# Tuning a minibinder against a DinB family protein

The target was a DinB family protein from Nocardiaceae, or possibly one domain of it. Its site was a largely helical surface bordered by loops, and the binder had 71 residues. All structures and binding outcomes here were predicted by computer, not measured.

Target sequence: MVSVADESLAAIQAILSDMTAEQANRVPDLPGANSPYAIGAHCVGMADYWGGSLIAGLRIPRDRDSEFRAHGDPQQLCAELTRIRNELPQHVAIALTEGVRDRTPAGTTRGDTARTASATWMLLHIVRELSQHLGQLEIIRDVLSTDR

Starting binder: SPYEIFKDLSPEDRELFRRYPAIAFYIFQQAAGGIFGLFRASDLSPEERELLAAFLRRNPDKSRAIFHIDD

This is the structural model for those sequences.
């Protein structure tokens, strides 16, 4: 589980690190797509919420809506992804030995799930979200790398 | 629902998925939430990736479905 999530994070990070700031902040010409930077910002916010705030009991502030308006330096975002990758083994250890430390929900659209889900479900959800967003980012990279 | 990706396909899009089933599988995986990243975009040929992008441009409702970000 840790290796699957880490592989997805590394691949997301590699894609973002290869982008200029202009590319990372561009919304591709595909209906409903987000910029690469917004996808990365969401990955950080999502992992901080489920892994950091709920599992590890850290009260990390999150404004989910702002993730989709986010823009910035892709290298700075890669540093945040590195932090998430470094914290992940501890979050897994907490989930397996303790469960969920804090169920007071804040910053999620999934309030009922935050209240009731198992720590195992939260870990699997992190993996699933990262895998989905990696796939979205791969499509977007292909589109942005062409000027057509 | 991930099955919405395959509803109301044009004859051209139906033939696309018949000829290139890897594209259909990849799109289904993405619509179903990208479970464990079992099939990566790098597993598609450059031609298949171009055809995938063209499919999404032709089908805005389906493009919005696979680019939806949940929490």
């Amino acid at each position: 589980m840790v290796s699957v999530a880490d592989e997805s994070l590394a691949a997301i990070q590699a894609i973002l690190s290869d982008m200029t700031a202009e590319q990372a902040n561009r919304v591709p010409d595909l209906p409903g797509a987000n910029s690469p930077y917004a996808i990365g910002a969401h990955c950080v916010g999502m992992a901080d919420y489920w892994g950091g705030s709920l599992i590890a009991g850290l009260r990390i502030p999150r404004d989910r809506d702002s993730e989709f308006r986010a823009h910035g330096d892709p290298q700075q975002l890669c540093a945040e992804l590195t932090r998430i990758r470094n914290e992940l083994p501890q979050h897994v250890a907490i989930a397996l030995t303790e469960g969920v430390r804090d169920r007071t929900p804040a910053g999620t659209t999934r309030g009922d799930t935050a209240r009731t889900a198992s720590a195992t479900w939260m870990l699997l959800h992190i993996v699933r979200e990262l895998s989905q967003h990696l796939g979205q980012l791969e499509i977007i990279r292909d589109v942005l790398s062409t000027d057509r | 629902s991930p099955y919405e990706i395959f509803k109301d396909l044009s004859p051209e899009d139906r033939e696309l998925f018949r000829r290139y089933p890897a594209i259909a599988f990849y799109i289904f995986q993405q619509a179903a939430g990208g479970i464990f990243g079992l099939f990566r975009a790098s597993d598609l040929s450059p031609e298949e990736r171009e055809l995938l992008a063209a499919f999404l441009r032709r089908n805005p409702d389906k493009s919005r479905a696979i680019f939806h970000i949940d929490d």

Each variant was built on the baseline, the best design up to that point, and compared with it. Substitutions always refer to the binder.

## The binder's fifth helix

The first variant combined Arg57Gln and Phe67Met. Arg57, in the fourth helix, only grazed the target, while Phe67 lay among target Leu30, Gly32, Ala33, Gln136, Ile139 and Ile140. The pair ranked about level, so the baseline stayed. Gln57 hydrogen-bonded to the backbone of target Asp29, and Met67 kept those neighbours except Ile139, suggesting that a flexible hydrophobic chain could stand in for the ring.

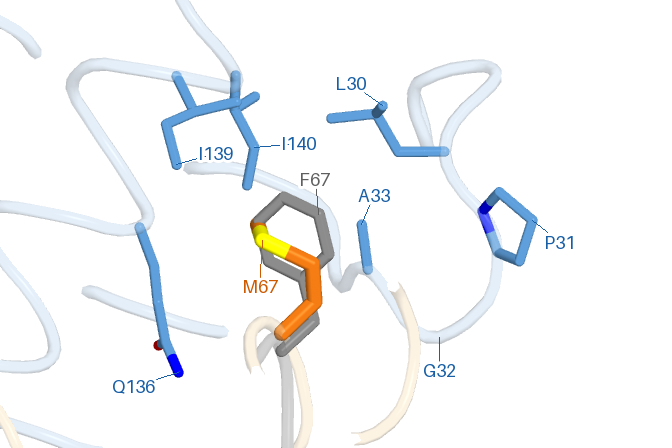
Phe67Met near target Leu30, Gln136 and Ile140, with the old side chain gray, the new one orange and target residues blue. In every panel, a dashed line is a polar contact in that particular model; the text counts only contacts that most of the models share.

Ser63Leu replaced a serine that rested against target Pro31 and hydrogen-bonded to its backbone. It ranked far lower, and the binder could no longer be placed reliably. Leucine lacks a hydroxyl and is bulkier, either of which might have disrupted this close approach.

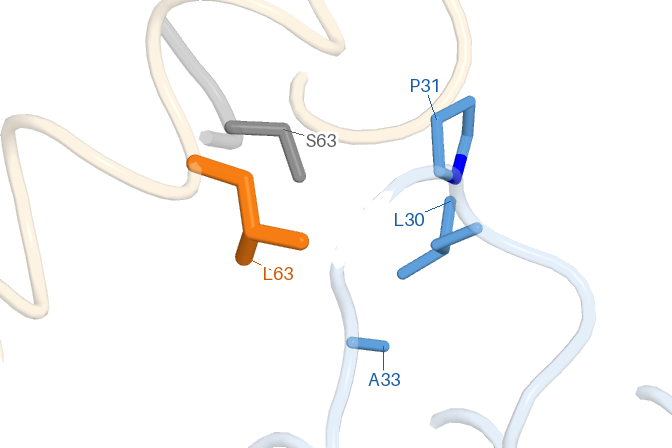
Ser63Leu beside target Leu30, Pro31 and Ala33.

Arg64Phe came with Phe67Gln. Binder Arg64 touched target Pro31 and shared a backbone hydrogen bond with it, while Phe67 occupied its largely hydrophobic pocket. Together they were expected to hurt greatly, and no dependable complex emerged. Putting a polar amide in the pocket was a plausible cause, though neither substitution was tested alone.

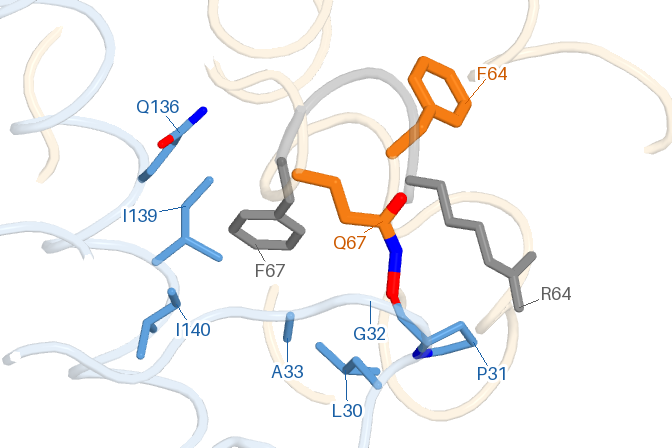
Phe67Gln and Arg64Phe near target Leu30, Pro31, Ile139 and Ile140.

Phe67Trp enlarged the ring lying between target Leu30 and Ile139. This variant ranked lower. Tryptophan touched all the same target residues, so the contacts did not explain the drop, though its bulk may have fitted less comfortably.

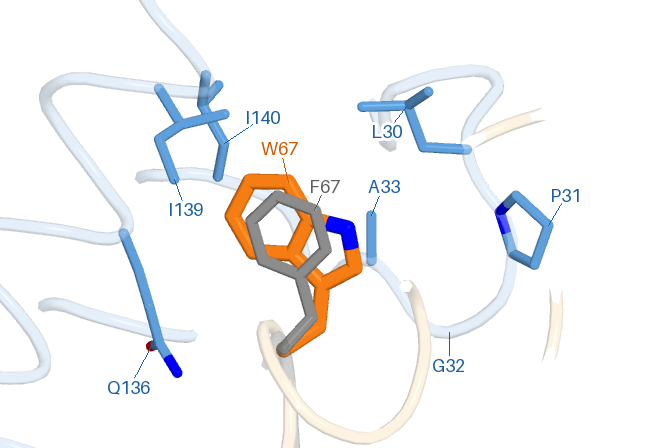
Phe67Trp among target Leu30, Gln136, Ile139 and Ile140.

Phe67Tyr added a hydroxyl to the ring in that same pocket. It was expected to hurt. Tyrosine lost touch with target Gly32 and Ile139, and binder His68 lost its backbone hydrogen bond to target Gln136. The pocket probably accommodated the polar tip poorly.

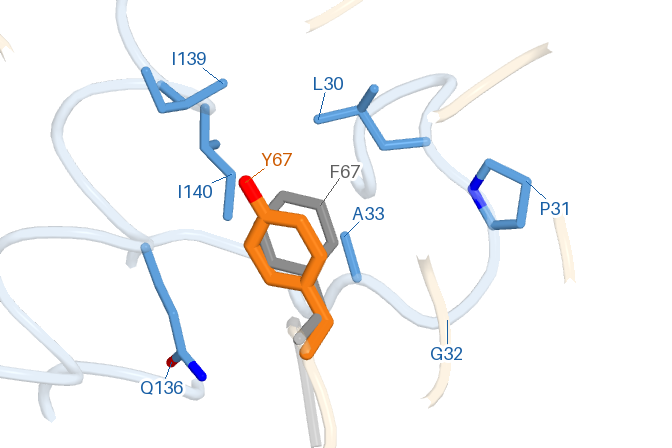
Phe67Tyr with target Leu30, Gly32, Gln136 and Ile139.

## The central loop and the fifth helix

Phe36Asp and Gly37Ser altered the loop after the binder's third helix. Phe36 lay against target Leu124 and Val127, and the Gly37 backbone hydrogen-bonded to target Ser131. The combination ranked lower. Neither new residue held a lasting contact, and binder Gln30 lost its hydrogen bond to target Gln132. A carboxylate likely suited the hydrophobic patch badly, although the serine may have contributed.

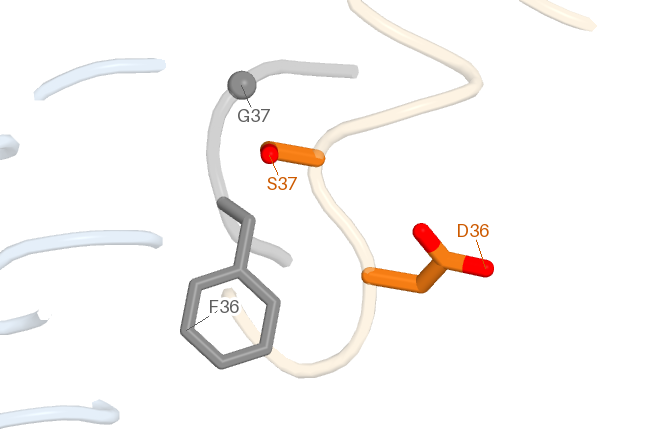
Phe36Asp and Gly37Ser, with the old binder overlaid on the new pose and no target residue near enough to draw.

Arg64Lys kept the positive charge at a position that met target Pro31 through packing and a backbone hydrogen bond. The ranking hardly moved, and the baseline stood. Lysine preserved both interactions, consistent with neither needing arginine's guanidinium group.

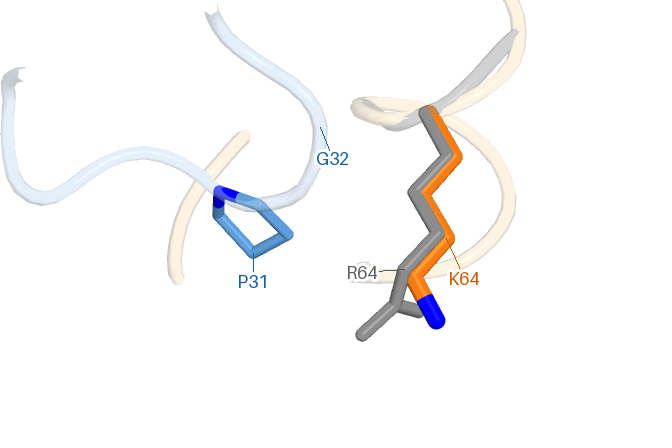
Arg64Lys next to target Pro31 and Gly32.

Phe36Leu put a smaller hydrophobic residue where the ring met target Leu124 and Val127. It was expected to make little difference and was not kept. Leucine gave up that packing and only brushed target Ser131, so the ring's contacts appeared dispensable.

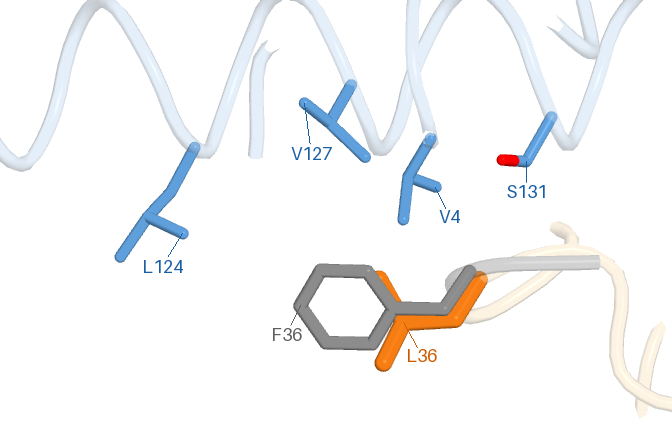
Phe36Leu near target Val4, Leu124, Val127 and Ser131.

Arg64Ile, Phe67Met and His68Gln were tried together. The old residues respectively touched target Pro31, filled the pocket and made a backbone hydrogen bond to target Gln136. This variant ranked alongside the baseline, which remained. Those contacts survived, and Ile64 and Gln68 also reached target Gly32, but binder Asp70 lost its salt bridge to target Arg110. Gains and losses may have cancelled.

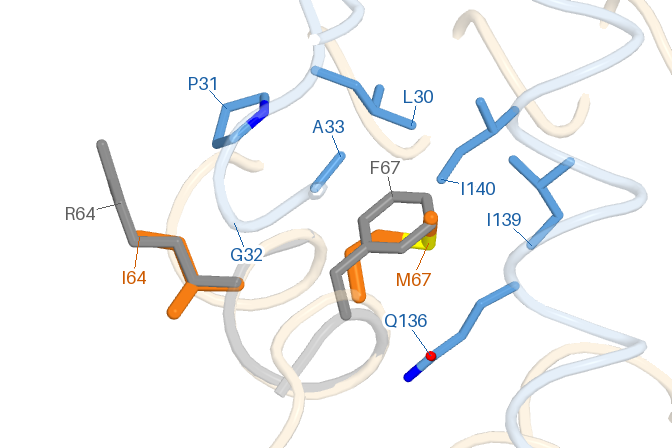
Phe67Met and Arg64Ile with target Leu30, Pro31, Gly32 and Ile139.

The next variant carried Gly34Leu, Ser63Leu and Ile66Met. Gly34 sat at the edge of contact with target Ser131 and Gln132, Ser63 bonded to target Pro31, and the Ile66 backbone bonded to target Gln136. The ranking fell sharply, with no trustworthy binding arrangement. Ser63Leu had done this alone, so little could be inferred about its companions.

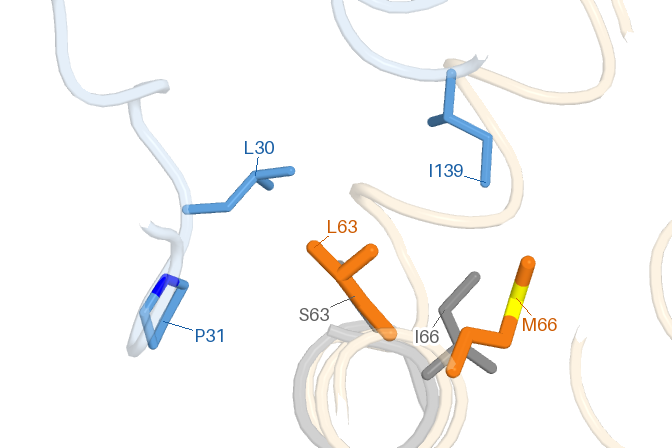
Ser63Leu and Ile66Met near target Leu30, Pro31 and Ile139.

## Around target Ser131 and Glu138

Gly37Arg added a long, positive side chain where glycine's backbone had hydrogen-bonded to target Ser131. It was expected to help and became the baseline. Arg37 bonded to the backbone of that serine, binder Tyr26 gained a hydrogen bond to target Glu138, and binder Asp70 gained a salt bridge to target Arg128. Arginine's reach and charge may have suited a surface near Glu138, though the benefit could have been partly indirect.

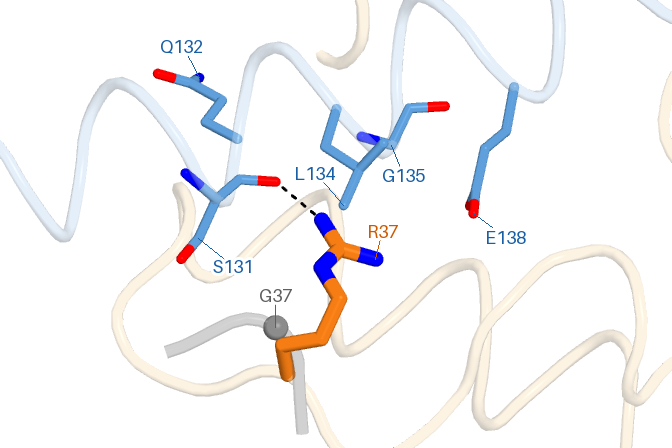
Gly37Arg with target Ser131, Leu134, Gly135 and Glu138.

Arg37Tyr, Ile66Val and Asp70Glu followed. Arg37 bonded to target Ser131 and the Ile66 backbone to target Gln136. Asp70, in the binder's tail, formed salt bridges with target Arg110 and Arg128 and backbone bonds to target His42 and Arg64. The trio ranked lower. Tyr37 lay along target Ser131, Leu134 and Gly135 and bonded to Glu138, and Val66 kept its bond, but Glu70 lost target His42 and Arg128. The longer acid may have fitted less well, but its effect was not isolated.

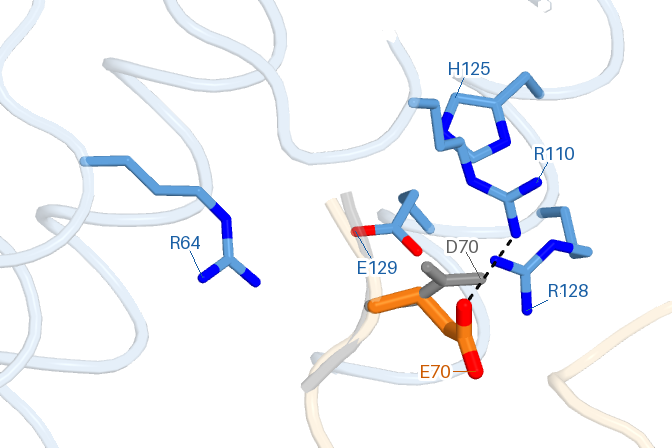
Asp70Glu among target Arg64, Arg110, Arg128 and Glu129.

Gly33Asn, Arg40Phe and Ile66Leu came next. The Gly33 and Ile66 backbones bonded to target Arg128 and Gln136 respectively, while Arg40 rested on target Leu134 and formed a salt bridge with Glu138. This set was expected to hurt. Asn33 touched target Arg128 and bonded to Gln132, and Leu66 kept its bond, but Phe40 scarcely reached the target. The lost salt bridge was a likely, though unproven, cause.

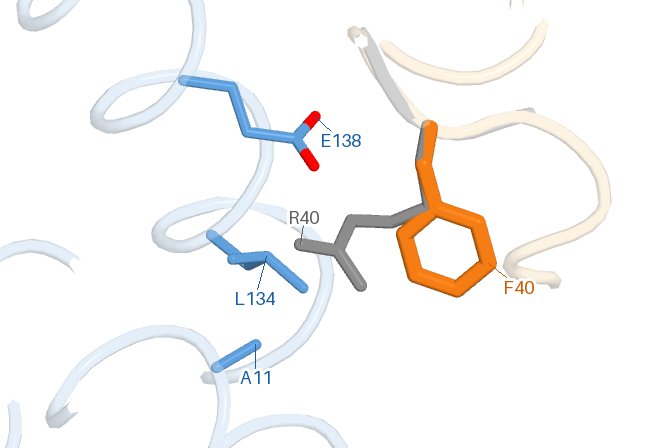
Arg40Phe near target Ala11, Leu134 and Glu138.

## The third helix, its loop and the pocket

Ala31Lys was paired with Phe67Met. Ala31, in the binder's third helix, had no persistent target contact, and Phe67 sat in its pocket. The pair ranked higher, and both were carried forward. Met67 kept the pocket contacts, Lys31 made no steady ones, and binder Phe36 and Leu56 picked up target Val4 and Leu30 respectively. Earlier methionine variants had ranked level, and the contacts did not clearly explain this gain.

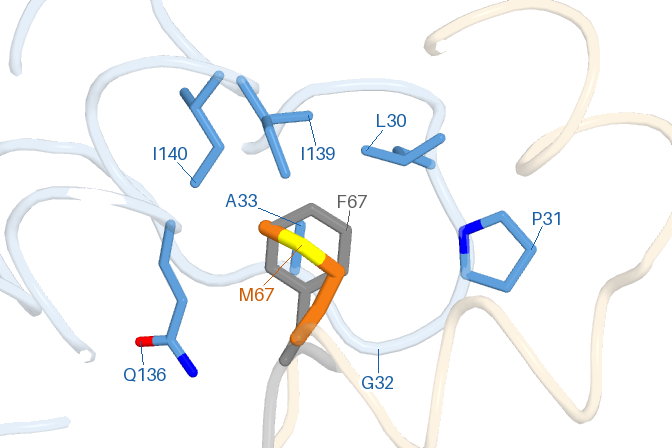
Phe67Met among target Leu30, Ala33, Ile139 and Ile140.

Another variant joined Ile35Asp, Ser63Ala and Met67Phe. Ile35 lay against target Leu124, Val127 and Arg128, Ser63 bonded to target Pro31, and Met67 filled the pocket. It ranked far lower. Asp35 held no stable contact, and Ala63 still touched the proline but lost the hydrogen bond, while Phe67 matched methionine's contacts. The lost hydrophobic packing, the missing hydroxyl or both were probably responsible.

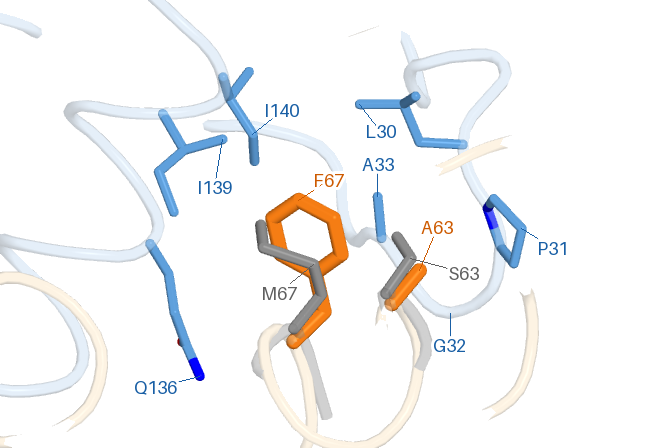
Met67Phe and Ser63Ala with target Leu30, Pro31, Gln136 and Ile139.

Gln30Val, Arg64Leu and Met67Phe were also combined. Gln30 touched target Gly135 and hydrogen-bonded to the Gln132 backbone, binder Arg64 met target Pro31, and Met67 occupied the pocket. These substitutions were expected to help and formed the new baseline. Val30 nestled against target Gly135, Gln136 and Ile139, while Leu64 and Phe67 kept their predecessors' contacts. The backbones of binder Lys31 and Gly34 gained bonds to target Gln132 and Ser131 respectively, although Arg37 lost its bond. A compact hydrophobic residue may have seated the helix better, but the credit belonged to the combination.

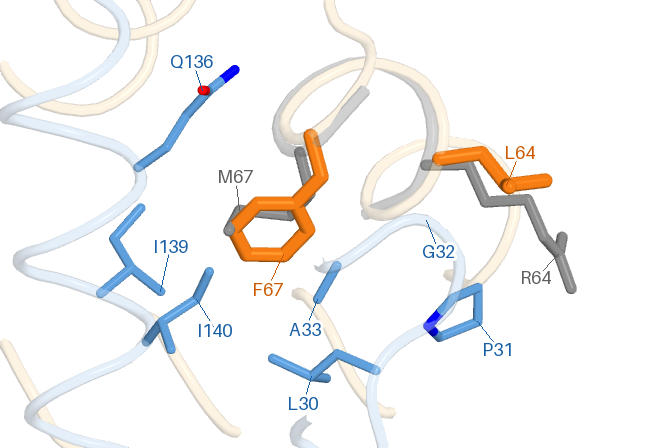
Met67Phe and Arg64Leu near target Leu30, Pro31, Ile139 and Ile140.

## What this target wants from a binder

That last variant was the best overall, ranking far higher than the start with a confidently modelled interface. It carried Gln30Val, Ala31Lys, Gly37Arg and Arg64Leu, with phenylalanine restored at position 67.

Final binder: SPYEIFKDLSPEDRELFRRYPAIAFYIFQVKAGGIFRLFRASDLSPEERELLAAFLRRNPDKSLAIFHIDD

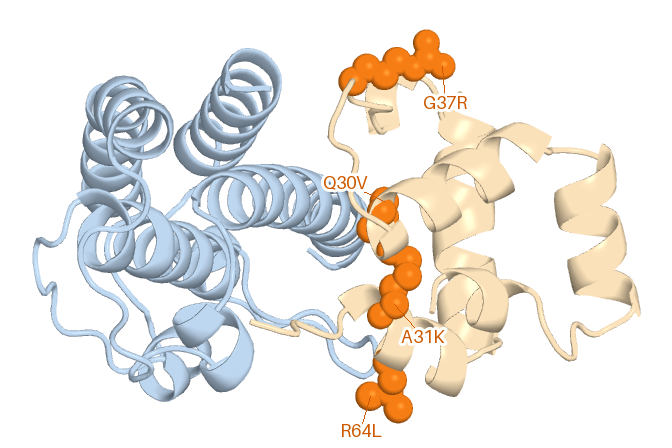
The final complex, with the target pale blue, the binder pale orange and side chains that differ from the start as orange spheres.

The predictions favored phenylalanine or methionine at binder position 67, between target Leu30, Ile139 and Ile140, and serine at 63, bonded to the backbone of target Pro31. Position 64 bonded through its backbone and tolerated arginine, lysine, isoleucine or leucine. Arginine at 37 was the only substitution predicted to help by itself, whereas valine at 30 and lysine at 31 were favored only within combinations.

The preferred model also kept Arg40 paired with target Glu138 and Asp70 with target Arg110. Binder Tyr26 and Leu52 covered target Ile139, Arg49 paired with target Asp142, and Ile69 and Asp71 lay against the target's histidines, though none of these was varied.

The predictions argued against tryptophan or tyrosine at binder position 67 and leucine at 63. With less certainty, because other substitutions came along, they also disfavored aspartate at 35 or 36, phenylalanine at 40, alanine at 63, glutamine at 67 and glutamate at 70.